The target was a response regulator from Oligoflexus sp., possibly a single domain of it.

Target sequence: MGRILAVDDSEVILAELQTILKKDGHEVFVAPNGAAGVAMAQQVAPLDVIITDFNMPEMNGVELTQAIKKDSRFSQTSIVMLTTENSTELRKQGLDAGVRVWIVKPVHGESLCKVIGKLLKPKAA

Starting antibody Fv, with the heavy chain (HC) and light chain (LC) each numbered sequentially: VH: QVQLVQSGAEVKKPGSSVKVSCKASGYTSTEREIHWVRQAPGQGLEWIGYIRLDFGYIEYNQNFKDKATITADESTNTAYMELSSLRSEDTAFYFCARSDDSFGYWGQGTTVTVSS VL: DIQLTQSPSSLSASVGDRVTMSCKSSQSLLSSYINRNFLAWYQQKPGKAPKLLIYWADKLESGVPSRFSGSGSGTDFTLTISSLQPEDIATYYCHQRRGGHTFGGGTKLEIK

Nothing was measured at the bench; all structures and outcomes here were computational predictions.

## HC F55R

The first mutant modeled was HC F55R, and it appeared to impair binding severely. In CDR-H2, F55 had rested against target R100, V101, V115 and L119, and the mutant could not be placed reliably. Arginine probably suited this surface poorly, bringing a positive charge to hydrophobic side chains bordered by another arginine.

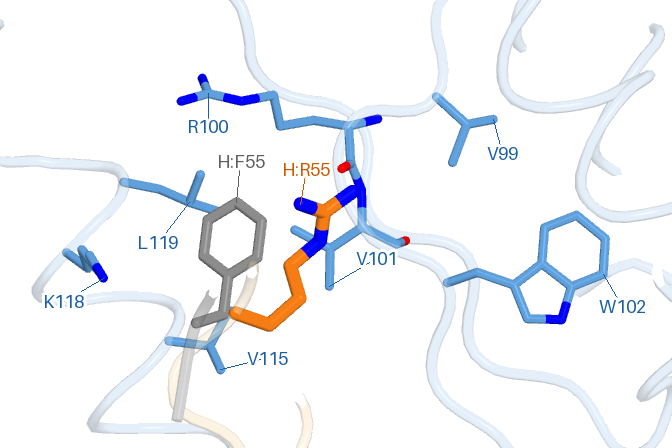
HC F55R is overlaid on the earlier pose near target R100, V101, V115 and L119, with the old side chain gray, the new one orange and target residues blue. Only one of the repeated predictions is pictured each time, with dashes for its possible hydrogen bonds; the text follows the consensus of the predictions, so the two can differ.

## HC Y57F and LC R98E

HC Y57F with LC R98E was predicted to be very unfavorable for binding. Y57, in CDR-H2, had packed against target I103, S111, L112 and V115 and hydrogen-bonded to the H108 backbone. R98, in CDR-L3, had bonded to the target's T84 backbone and formed a salt bridge with E85. No dependable pose emerged, and either the missing hydroxyl or the reversed charge could have been responsible.

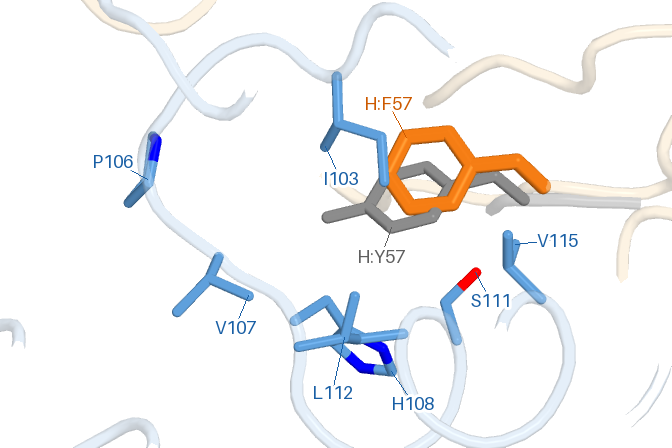
HC Y57F is overlaid on the earlier pose beside target I103, H108, S111, L112 and V115.

## HC E33D

With HC E33D, the binder was predicted to hold the target far less firmly. E33, in CDR-H1, had formed a salt bridge with target R91, and the mutant's placement was uncertain. Aspartate kept the charge but was one carbon shorter, suggesting that reach mattered.

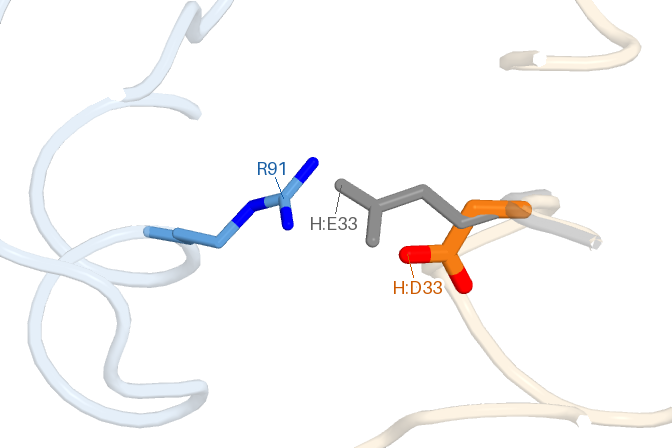
HC E33D is shown with target R91.

## HC G56M and D100F

My read on the prediction for HC G56M with HC D100F: probably a large loss in affinity. G56 in CDR-H2 had only grazed target S111, as D100 in CDR-H3 had grazed T88. The model found no convincing pose. Added bulk or the loss of glycine's flexibility may have disturbed the loops, but those faint contacts did not explain the result.

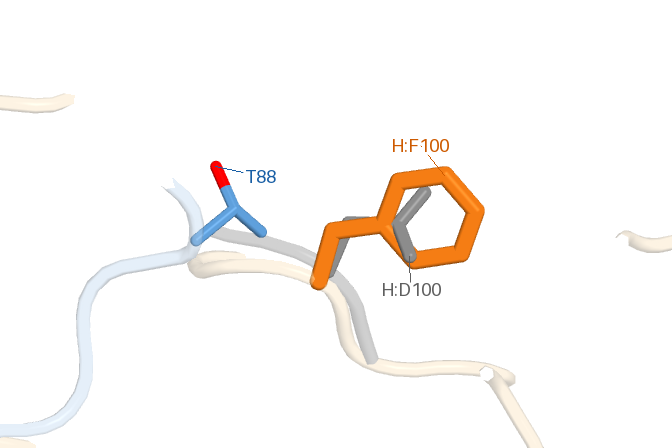
HC D100F is overlaid on the earlier pose near target T88.

## HC F55W and LC Y33S

With HC F55W and LC Y33S in place, the binder outperformed the running best in the model. Tryptophan kept phenylalanine's packing partners and added target K118, consistent with a broader ring covering more surface. In CDR-L1, Y33 had leaned on target F54, N55 and E85, whereas serine hydrogen-bonded to N55 and E85. Both replacements were carried forward, though their contributions could not be separated.

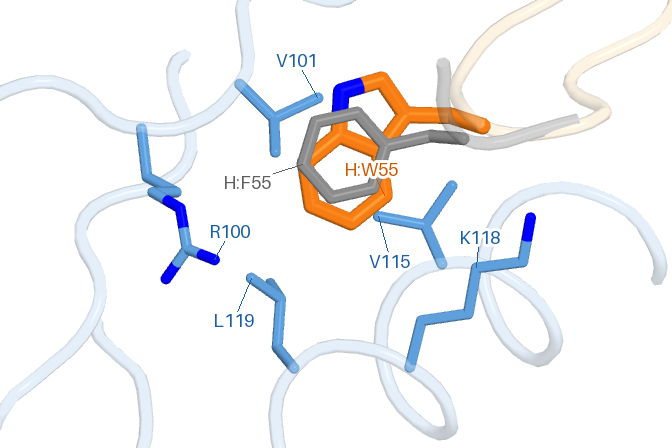
HC F55W is shown with target R100, V101, V115, K118 and L119.

## HC Y57H and D100Y

Modeled together, HC Y57H and HC D100Y appeared to weaken binding greatly. Y57 had been packing along target I103, H108, S111, L112 and V115 and bonding to the H108 backbone, while D100 only brushed T88. The mutant had no trustworthy pose. A smaller, more polar histidine may have filled the tyrosine's site poorly, but the new ring at HC 100 was also a suspect.

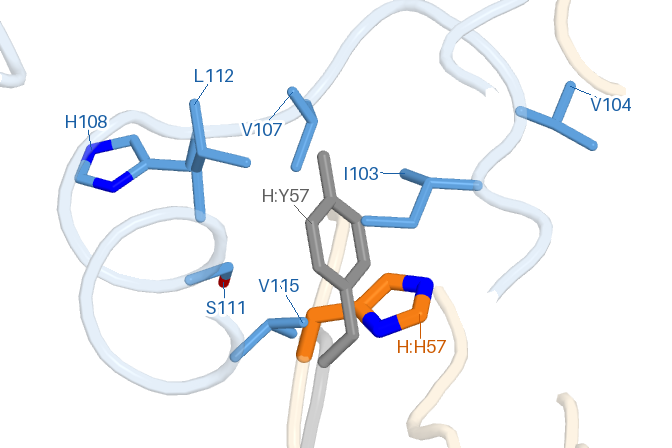
HC Y57H is shown with target I103, H108, S111, L112 and V115.

## LC R97Y

LC R97Y was computed to be strongly unfavorable for binding. In CDR-L3, R97 had packed against target N86 and hydrogen-bonded to both its backbone and side chain. Tyrosine hardly reached N86, and its rigid ring probably could not substitute for a flexible side chain with several donors.

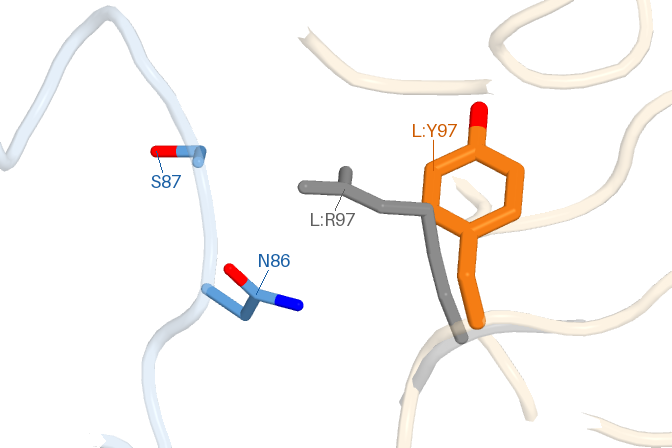
LC R97Y is shown with target N86 and S87.

## LC F38Y

With LC F38Y, the modeled binder held the target much more firmly. This CDR-L1 ring still packed on target N86, but tyrosine added hydrogen bonds to E85 and the N86 backbone. LC R98 also regained its salt bridge with E85, which had lapsed, while LC R97 lost its bond to the N86 side chain. The likely benefit was a hydroxyl placed among polar partners at no cost in packing. This mutant became the running best.

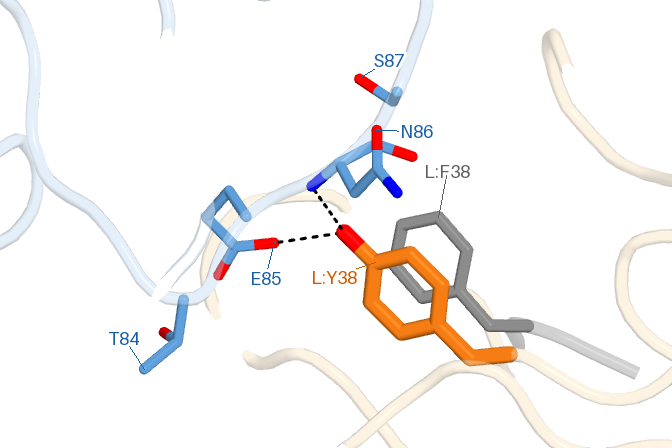
LC F38Y is shown with target T84, E85, N86 and S87.

## HC D100S and LC R98S

For HC D100S with LC R98S, I read the prediction as a probable loss in affinity. HC 100 remained marginal to target T88. Serine at LC 98 gave up the T84 backbone bond and the E85 salt bridge, only skimming T84, although LC R97 recovered its bond to the N86 side chain. Losing the arginine seemed the likelier cause, but it was not tested alone.

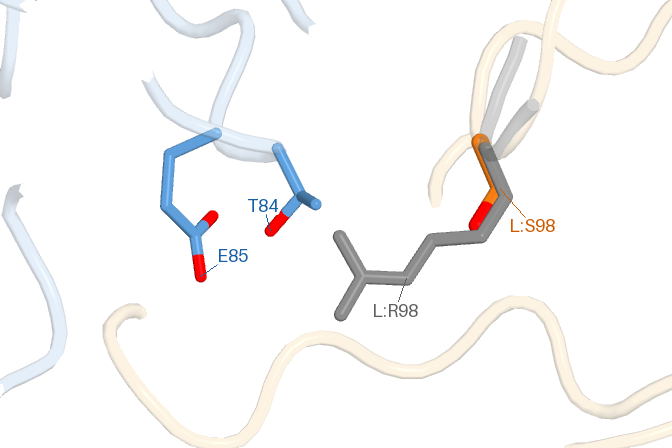
LC R98S is shown with target T84 and E85.

## LC N37S

With LC N37S in place, the binder roughly matched the running best in predicted binding. Neither residue at this CDR-L1 position made lasting contact with the target, which probably explained the indifference. N37 was retained.

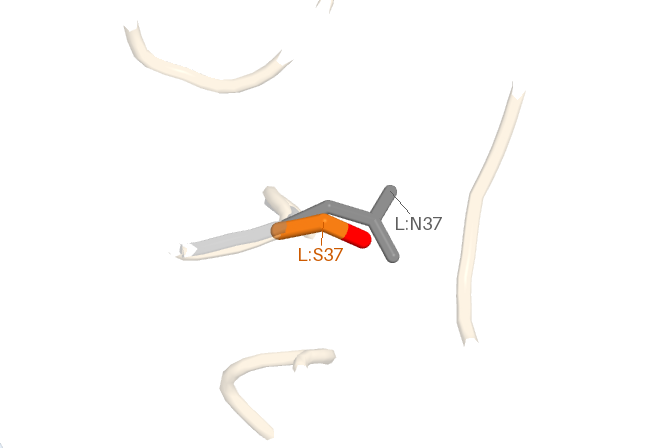
LC N37S is shown with no target residue close enough to draw.

## HC D101H

When HC D101H was modeled, it appeared to impair binding sharply. D101, in CDR-H3, had packed against target T88 and hydrogen-bonded to its backbone and side chain. Histidine scarcely touched T88, and LC W56 lost its packing on target S87. A compact carboxylate apparently fitted these donors in a way the ring could not.

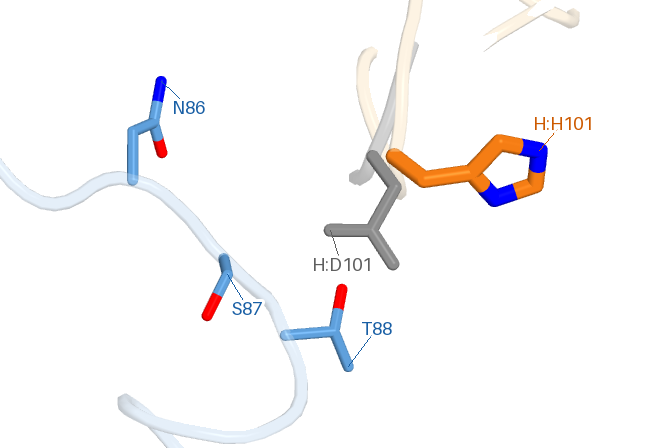
HC D101H is shown with target N86, S87 and T88.

## HC E31R and LC S31L

HC E31R with LC S31L was predicted to be highly unfavorable for binding. HC E31, in CDR-H1, had paired with target R91 in the starting design but by now had no stable contact. LC S31, in CDR-L1, had hydrogen-bonded to target E85. No reliable pose was found. Arginine might have been repelled by R91 and leucine could not supply serine's bond, so the cause remained ambiguous.

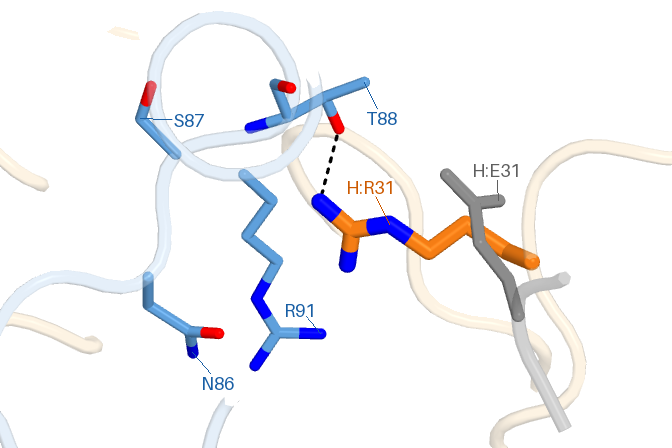
HC E31R is shown with target N86, S87, T88 and R91.

## HC T30I and E31Y

With HC T30I and HC E31Y, the binder was expected to hold the target more firmly. Neither old CDR-H1 residue had been in steady contact. Isoleucine packed against the target helix at R91, K92 and L95, plausibly using the aliphatic stems of the two basic residues. Tyrosine packed on target N86, S87, T88 and R91 and hydrogen-bonded to the backbone of the first three. The pair was carried forward, with the credit undivided.

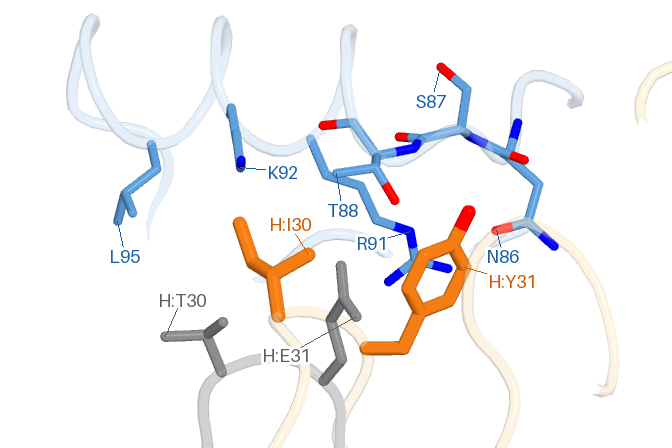
HC T30I and E31Y are shown with target N86, S87, T88, R91, K92 and L95.

## LC I34V

My read on LC I34V, as modeled: probably no real difference in affinity. Both side chains packed from CDR-L1 onto target L90, and in the mutant LC S33 also packed on target E85. The smaller hydrophobic residue seemed sufficient, but I34 stayed.

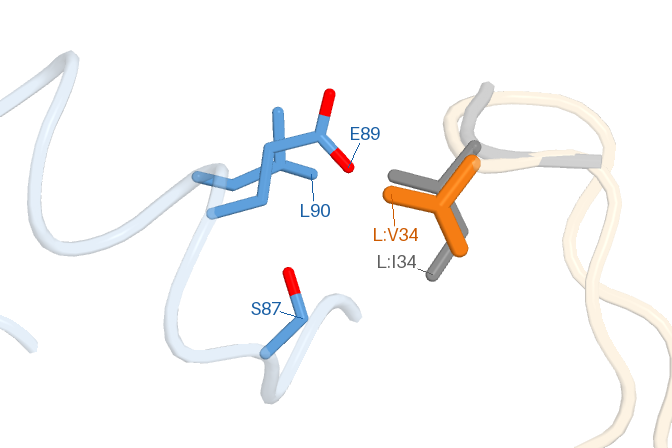
LC I34V is shown with target S87, E89 and L90.

## HC Y31P

With HC Y31P in place, the binder fell far short of the running best in the prediction. Proline lost the tyrosine's packing and backbone bonds along target N86 to T88 and only grazed R91. HC I30 also came away from R91 and K92, and LC R98 lost its bond to the T84 backbone. These wider losses suggested that proline had reshaped the loop or shifted the pose.

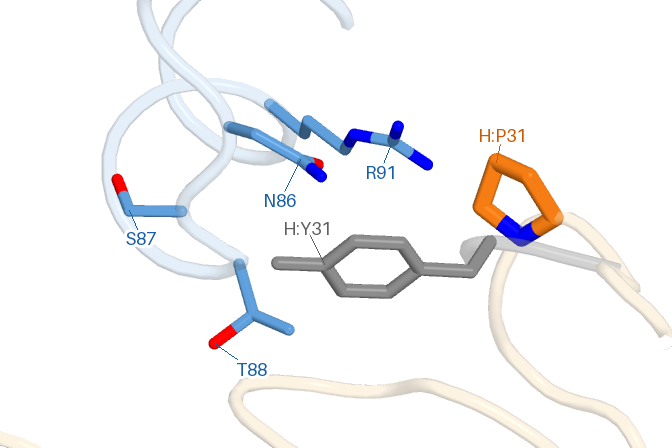
HC Y31P is shown with target N86, S87, T88 and R91.

## HC Y31E and LC R98N

The model of HC Y31E with LC R98N pointed to weaker binding. Glutamate packed on target R91 and formed a salt bridge with it, but gave up tyrosine's contacts with N86 to T88. Asparagine kept neither of arginine's links to target T84 and E85. The new salt bridge apparently could not offset the combined losses.

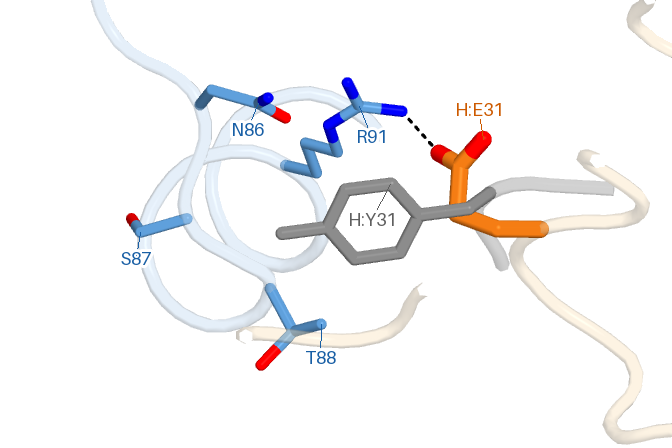
HC Y31E is shown with target N86, S87, T88 and R91.

## LC Y38L

LC Y38L was predicted to be very unfavorable for binding. Y38 had packed on target N86 and bonded to its backbone and to E85, and the mutant could not be positioned with confidence. Since phenylalanine had supported a pose in earlier designs, the ring probably mattered as well as the hydroxyl.

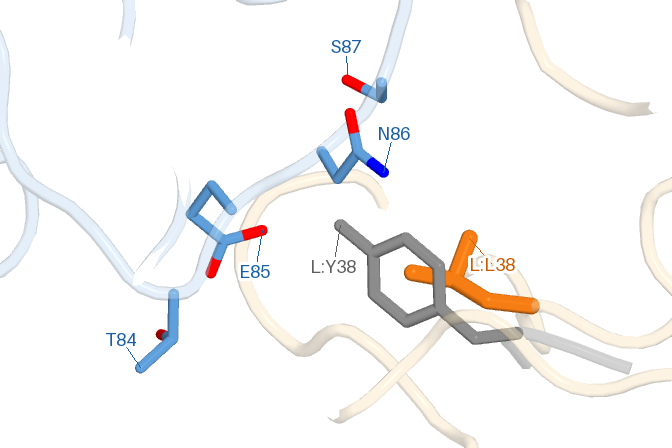
LC Y38L is shown with target T84, E85, N86 and S87.

## Final design and target preferences

The best design overall carried HC T30I, E31Y and F55W with LC Y33S and F38Y. It had a confidently modeled interface and was predicted to bind far better than the starting design.

Final sequences: VH: QVQLVQSGAEVKKPGSSVKVSCKASGYTSIYREIHWVRQAPGQGLEWIGYIRLDWGYIEYNQNFKDKATITADESTNTAYMELSSLRSEDTAFYFCARSDDSFGYWGQGTTVTVSS VL: DIQLTQSPSSLSASVGDRVTMSCKSSQSLLSSSINRNYLAWYQQKPGKAPKLLIYWADKLESGVPSRFSGSGSGTDFTLTISSLQPEDIATYYCHQRRGGHTFGGGTKLEIK

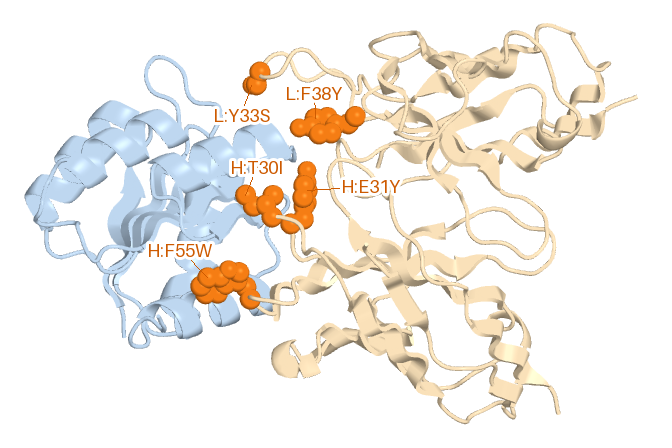
The whole final complex is shown with the target pale blue, the binder pale orange and the side chains that differ from the start as orange spheres.

Along target T84 to T88, the predictions favored well-placed hydrogen-bonding groups. The clearest cases were tyrosine at LC 38, arginine at LC 97 and aspartate at HC 101. Tyrosine at HC 31 also bonded to this stretch, and proline there fared very badly. LC R98 and the serines at LC 31 and 33 engaged target E85, though they were changed only in paired mutants.

Around target V101, I103, V115 and L119, the predictions favored aromatic side chains: tryptophan or phenylalanine at HC 55 and, on less direct evidence, tyrosine at HC 57. On the helix bearing target R91, they favored full-length glutamate at HC 33 and accommodated hydrophobic packing from HC I30. LC 34 accepted either isoleucine or valine against target L90, and LC 37 tolerated serine.

The predictions argued against arginine at HC 55, aspartate at HC 33, leucine at LC 38, and rings in place of LC R97 or HC D101. Aromatics at HC 100 and any loss of LC R98 also warranted caution, although each was seen only alongside another replacement.